Client: My target is a bacterial DUF86 domain-containing protein: MQLNERDKSYIYDMLTYSNEIIDIIKDENHASFLSNRVKRLAVERLIEIIGEAANHISEEVINKNDDIPWSKIIGLRNKIVHDYGEILTDRIWLIASKSIPELINLLNSKKFI

The starting binder is this nanobody: QVQLVESGGGLVQAGDSLRLSCAASGRTVDDFVMAWFRQAPGKEREFVAAIGFLLETQYYADSVRGRFTISKDNAKNTVNLRMNSLKSEDTAIYYCAALDSSDIDTARDPRYYQYWGQGTQVTVSS

This is the structural model for those sequences.
């Protein structure tokens, strides 16, 4: 059975915005990224959008693909905010530079689109 | 400056369960791909399981899939390996390792890992 168009659209969005993060950081390292507030804010927003797209995926797709950590993807933005609401800028870099490539590989391995 | 210390090894009977723990210090386990490798006498060190960065995607050797579960505990800064349905073939020294790389394809190759624990012996008698 193929994915319905709604689930396909959300998967496409997750991949599209993930690749945008890769493009934003491709010429950065940890230090240069931390000092670039514009790129940091853009990546923060893209992480939120990726999580929101994942949150709309149907229960059927989630249950059939339980090897994908859907709850962790949805909750990525929560990893960049401390218990006191402080932004953890090192976490933004870790998500962008390591978790997002992992997500892209994981989604592509499933051949959803 | 990362230190890894394994615990939980011992002597058990085939069919038993055992839980290994790896305590990290210096940096958070979220900074790494964390993995377990094992080495039986006279054999090369082999991949057992790995767990990714913040997404915590889990990877297993075929010989342990369905029997072993890798997890992180961020509050304790540990990575754990729950080993069920143990077989005599699982007898080995188990090593915790950490990899600071975004290339997950290297996670199965011990030569890329930067930090290693001292190992903990697991012995499964028949």
């Amino acid at each position: 059975m193929q994915l319905n168009e709604r689930d396909k659209s959300y998967i496409y969005d997750m991949l599209t915005y993930s690749n945008e993060i890769i493009d934003i950081i491709k010429d950065e390292n940890h230090a240069s990224f931390l000092s670039n507030r514009v790129k940091r804010l853009a990546v923060e927003r893209l992480i939120e959008i990726i999580g929101e797209a994942a949150n709309h995926i149907s229960e059927e797709v989630i249950n059939k693909n339980d090897d994908i950590p859907w709850s962790k993807i949805i909750g990525l933005r929560n990893k960049i905010v401390h218990d006191y609401g402080e932004i953890l800028t090192d976490r933004i870099w870790l998500i962008a530079s390591k978790s997002i490539p992992e997500l892209i590989n994981l989604l592509n391995s499933k051949k959803f689109i | 400056q990362v230190q890894l210390v394994e615990s939980g090894g011992g002597l058990v009977q085939a069919g038993d369960s055992l839980r290994l723990s790896c305590a990290a210090s210096g940096r958070t386990v979220d900074d790494f791909v964390m993995a377990w490798f094992r080495q039986a006498p006279g054999k090369e060190r082999e991949f057992v399981a790995a767990i990714g960065f913040l997404l915590e995607t889990q990877y297993y050797a075929d010989s342990v899939r369905g029997r072993f579960t890798i997890s992180k505990d961020n509050a304790k800064n540990t990575v754990n390996l729950r080993m069920n349905s143990l077989k005599s073939e699982d007898t080995a020294i188990y090593y915790c390792a950490a990899l600071d790389s975004s290339d997950i394809d290297t996670a199965r190759d011990p030569r890329y890992y930067q930090y290693w624990g001292q190992g903990t012996q697991v012995t499964v008698s028949s």

Where does it sit?

Consultant: On a mostly helical surface. In CDR2, binder L55 nestles among target K72, I73, L76, S99, E102 and L103, while binder L54 lies against target K79, L94 and I95. Binder D30, E56 and D100 form salt bridges with target R91, K72 and K98, respectively. Numbering runs sequentially along each chain, without an antibody scheme. All structures and binding effects here are computed predictions that only experiments could confirm.

Client: What does L55D do?

Consultant: The calculation strongly disfavors it, and no reliable pose emerges. Leucine fills a largely nonpolar pocket in the target, where burying aspartate's charge probably costs too much. The starting design remains the parent, the one we build on.

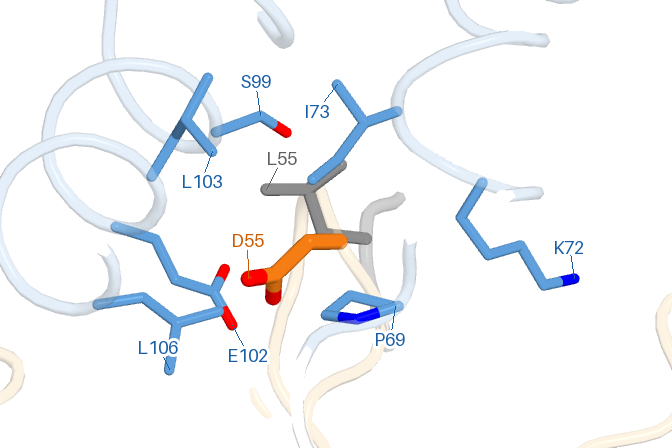
L55D is overlaid on the parent's pose, with the old side chain gray, the new one orange, and target residues including I73 and L103 blue. In every panel, a dashed line is a polar contact in that particular model; the text counts only contacts that most of the models share.

Client: And T57I+S102F?

Consultant: That design is favored and becomes the parent. In CDR2, I57 trades threonine's hydrogen bond to target E102 for packing against it, keeps target L106 and adds P69. In CDR3, F102 rests on target E102, whereas serine met K98. Binder Y59 gains a hydrogen bond to target E102, and binder D100 loses its salt bridge. Isoleucine plausibly suits its proline and leucine neighbors, but either edit could be responsible.

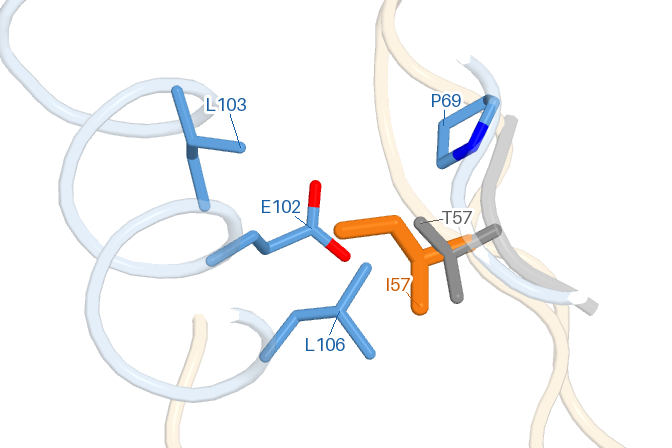
T57I is shown with target P69, E102, L103 and L106.

Client: How about Y59R+F102N?

Consultant: It is disfavored, so the parent stays. In CDR2, R59 loses tyrosine's hydrogen bond to target E102 and finds no lasting partner, despite its complementary charge. Binder N102 shifts from target E102 to K98. Losing either aromatic residue could explain the cost.

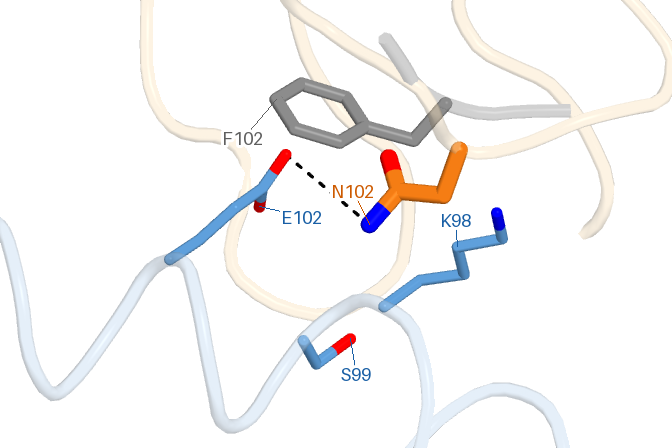
F102N appears beside target K98, S99 and E102, with the parent overlaid on the new pose.

Client: What happens with L54I?

Consultant: The calculation favors it, and it is carried forward. In the parent, L54 touches target R91, L94 and I95; isoleucine keeps those and adds K79. Branching closer to the backbone may fit this patch better while preserving its hydrophobic contacts.

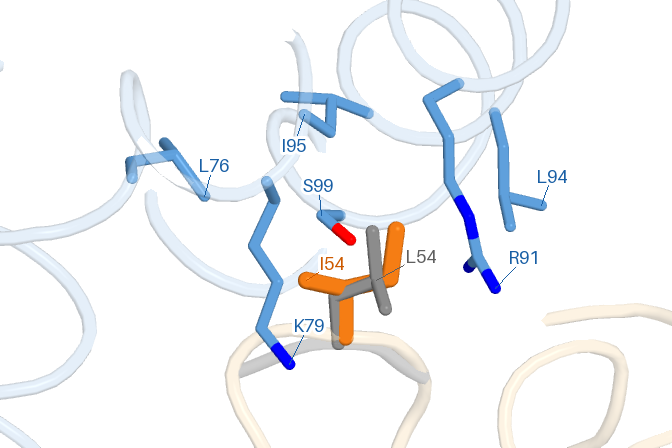
L54I is shown among target K79, R91, L94 and I95.

Client: And F102P?

Consultant: Disfavored, so we keep the parent. Proline lies against target K98 instead of E102, and binder Y59 and the backbone of binder F53 both lose hydrogen bonds to target E102. That carboxylate may be left short of partners.

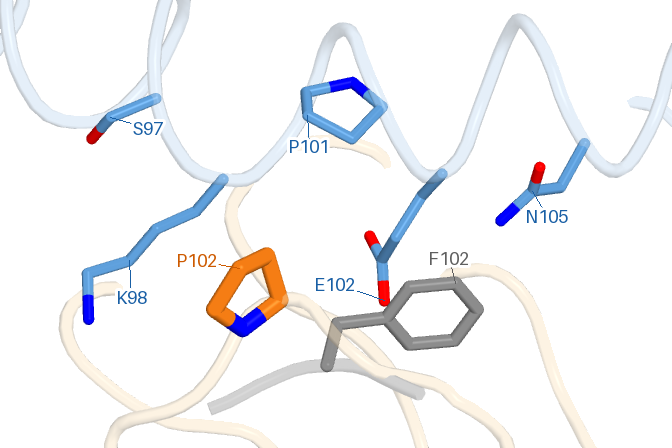
F102P is shown near target K98, P101 and E102.

Client: How does G52Y+L55I fare?

Consultant: It is heavily disfavored, with no dependable pose. G52 in CDR2 only grazes target E102, and tyrosine might crowd that spot or distort the loop. Isoleucine might also fit leucine's pocket poorly. The two effects cannot be separated.

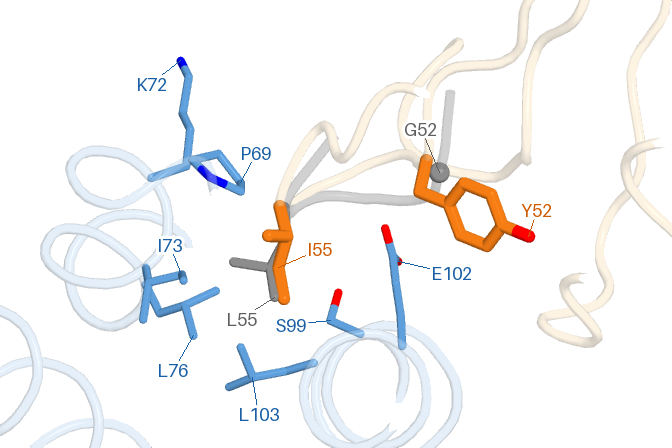
G52Y+L55I is shown with target I73, L76, E102 and L103.

Client: What about Y59D+F102Y?

Consultant: The calculation disfavors this pair. Both parent residues contact target E102, and neither replacement holds a stable contact with the target. Aspartate is short and could be repelled by the glutamate, though the added hydroxyl at binder position 102 may also matter.

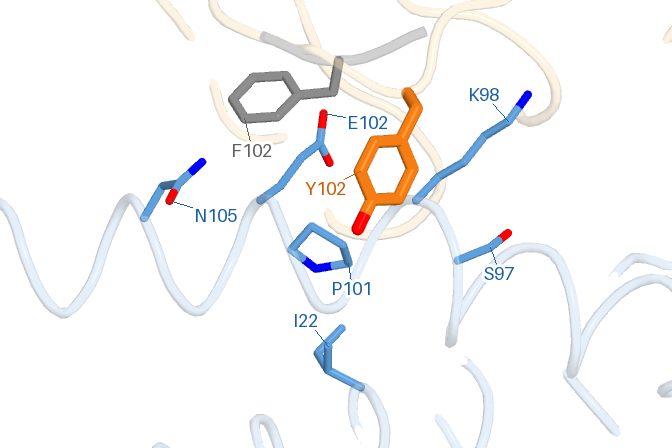
F102Y appears with target K98, P101, E102 and N105.

Client: And V33R+F102P?

Consultant: This design is favored and takes over as parent. V33 in CDR1 has no lasting contact, but arginine reaches target E102 and forms a salt bridge. Binder P102 again moves onto target K98. The backbone hydrogen bond from binder F53 to target E102 goes, while new ones link binder I54 to target S99 and binder D100 to target K98. Since F102P alone is disfavored on the same parent, V33R makes the difference, probably by giving the glutamate a charged partner.

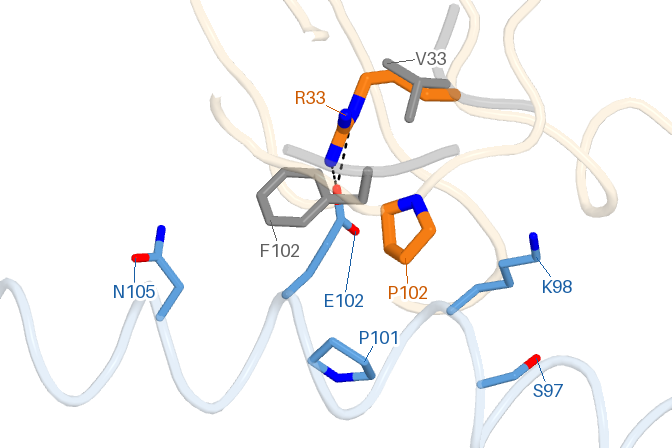
V33R+F102P is shown with target K98, P101 and E102.

Client: What does L55H give?

Consultant: A strongly disfavored design that cannot be placed with confidence. Histidine's flat, polar ring seems a poor substitute for leucine against target I73, L76 and L103.

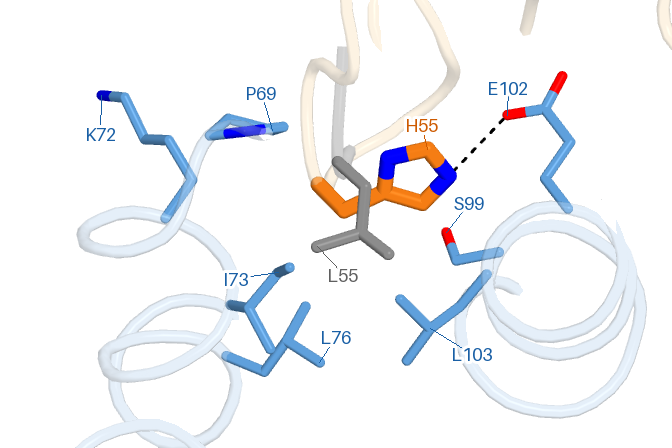
L55H is shown among target K72, I73, L76 and L103.

Client: How about I57G+I104V?

Consultant: It is disfavored by a wide margin. Glycine loses target L106 and only brushes P69 and E102, while binder F53 and E56 lose packing on target E102 and K72, respectively. In CDR3, V104 settles against target N105, which isoleucine hardly reaches. Stripping the side chain from binder position 57 is the likelier cause, though it is not isolated.

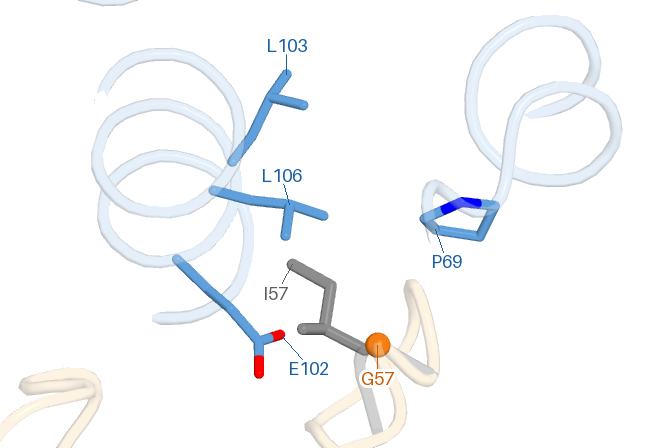
I57G appears beside target P69, E102 and L106.

Client: And D100S?

Consultant: The calculation is essentially indifferent, and the parent keeps D100. Both residues make a backbone hydrogen bond to target K98, which suggests that this CDR3 position does not need its charge.

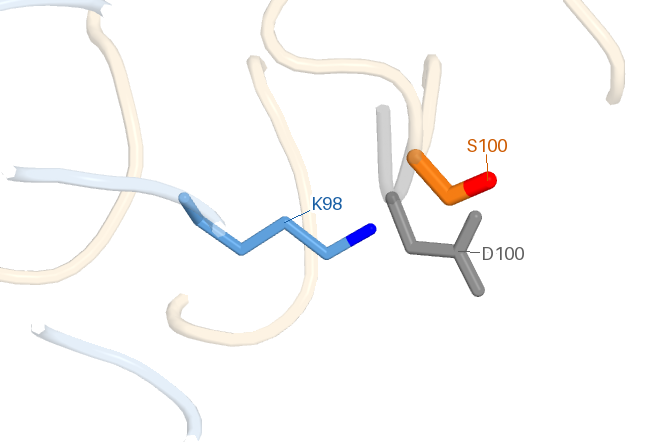
D100S is shown next to target K98.

Client: What happens with F32Y+R33A?

Consultant: That is strongly disfavored. Alanine removes the salt bridge to target E102, which also loses binder F53's packing and Y59's hydrogen bond, although binder I104 now touches it. Neither residue at CDR1 position 32 steadily engages the target, so I suspect the loss of arginine, which may organize its neighbors around the glutamate.

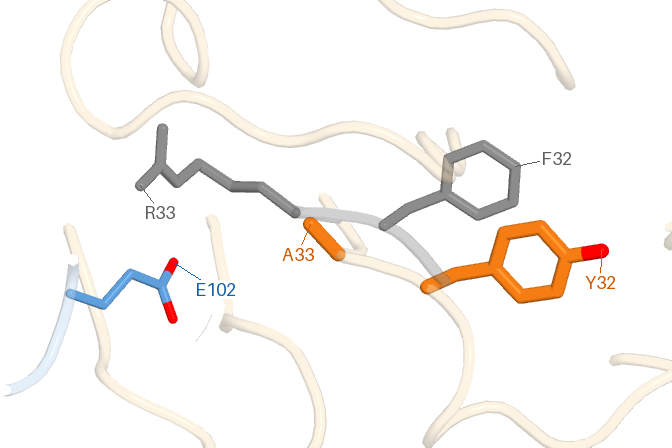
F32Y+R33A is shown with target E102.

Client: And L55N+P102R?

Consultant: The calculation weighs heavily against it and finds no trustworthy pose. Asparagine would put a polar amide in the hydrophobic pocket, while arginine would bring positive charge near target K98, where proline rests. Either could hurt.

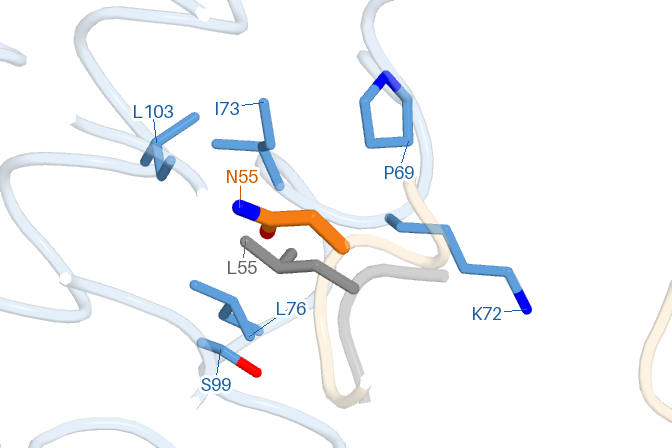
L55N is overlaid on the parent's pose among target I73, L76 and L103.

Client: How does F32Y+I104V fare?

Consultant: It is favored, making it the new parent. Binder V104 again turns a glancing contact with target N105 into packing, perhaps because the smaller side chain seats better. Binder Y32 still has no stable target contact, so contacts cannot explain any contribution from it. Neither edit earns sole credit, but the result points further toward I57G and R33A as the causes of those earlier setbacks.

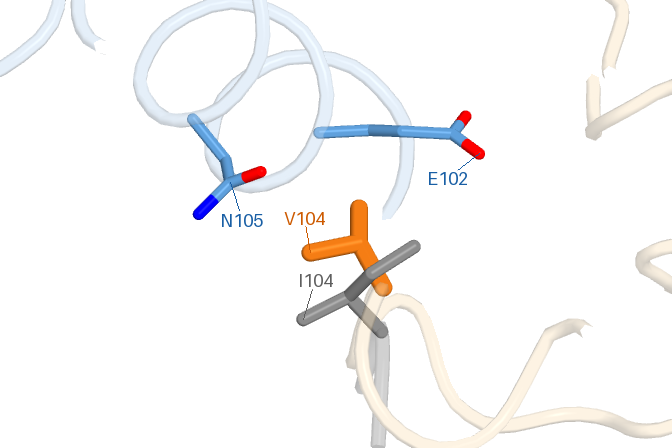
I104V appears with target E102 and N105.

Client: What about D30Y+Y59T?

Consultant: Disfavored. In CDR1, D30 only skims target L94, whereas Y30 hydrogen bonds to target K79. However, T59 gives up tyrosine's hydrogen bond and packing with target E102, and binder L55 loses a backbone hydrogen bond to target S99. Threonine is probably too short, and the losses seem to outweigh the gain.

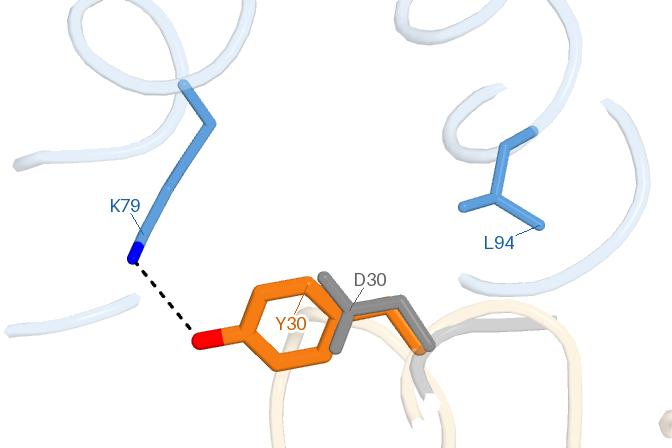
D30Y is shown beside target K79 and L94.

Client: And I57V+D100L?

Consultant: The calculation disfavors it, though the contacts do not show why. V57 still meets target P69, E102 and L106, L100 keeps the backbone hydrogen bond to target K98, and binder D30 gains a salt bridge to target R91. Valine may fill its space less fully, or leucine may suit its surroundings poorly.

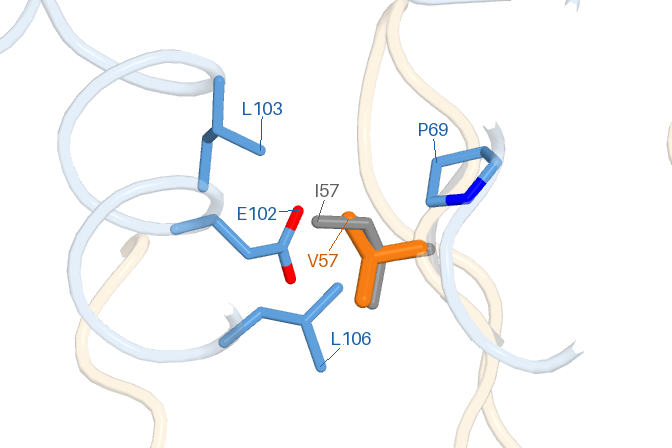
I57V is shown with target P69, E102 and L106.

Client: What does F53Y+P102D do?

Consultant: It comes out strongly disfavored. In CDR2, Y53 lies against target K98 and E102 just as phenylalanine does. Binder D102 swaps proline's packing on target K98 and P101 for a salt bridge to K98, while binder L55 and D100 lose their backbone hydrogen bonds. Either the added hydroxyl or a looser CDR3 may disturb the fit more than a salt bridge can repay.

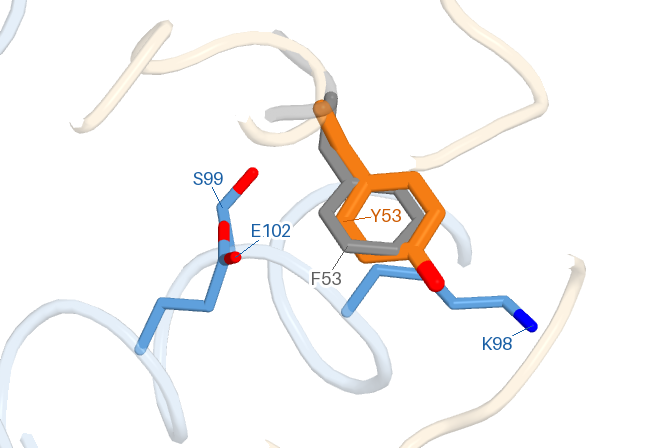
F53Y appears near target K98, S99 and E102.

Client: And L55Y+D100Q?

Consultant: This design is heavily disfavored. Y55 touches the same pocket residues as leucine but loses the backbone hydrogen bond to target S99, while Q100 keeps its own to target K98. Binder D30 gains a salt bridge to target R91, and binder I54 reaches target L76. Tyrosine's bulk may push CDR2 out of position, although glutamine could share the blame.

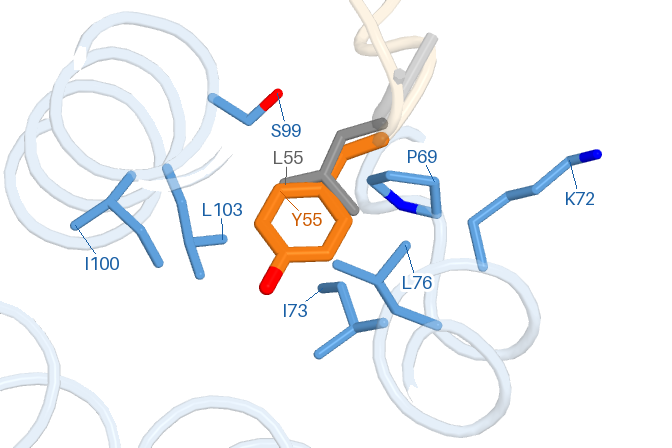
L55Y is shown among target I73, L76, S99 and L103.

Client: Which design comes out best overall?

Consultant: The one carrying F32Y+V33R+L54I+T57I+S102P+I104V. The calculation strongly favors it over the start and predicts its interface with confidence. Its sequence is: QVQLVESGGGLVQAGDSLRLSCAASGRTVDDYRMAWFRQAPGKEREFVAAIGFILEIQYYADSVRGRFTISKDNAKNTVNLRMNSLKSEDTAIYYCAALDSPDVDTARDPRYYQYWGQGTQVTVSS

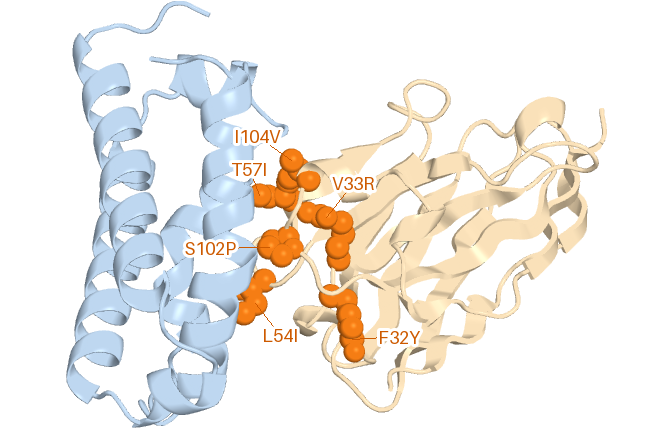
The whole final complex shows the target in pale blue and the binder in pale orange, with side chains that differ from the start as orange spheres.

Client: So what does this target want from a binder?

Consultant: The predictions favor closely fitted aliphatic side chains in CDR2: leucine at 55 in the pocket lined by target I73, L76 and L103, isoleucine at 54 against target L94 and I95, and isoleucine at 57 against target P69 and L106. Backbone hydrogen bonds to target S99 accompany that packing.

They also favor surrounding target E102 with a salt bridge from binder R33, a hydrogen bond from Y59 and the ring of F53. In CDR3, proline at 102 against target K98 and P101 is favored only alongside R33, and valine at 104 against target N105 is favored together with Y32. Binder position 100 bonds through the backbone and accepts serine.

For predicted affinity, avoid charged or polar residues at binder position 55. Designs that enlarge that residue, shrink 57, or replace R33 or Y59 are also disfavored, though that evidence comes from paired edits. Be wary of a new salt bridge or hydrogen bond that comes at the expense of these central contacts.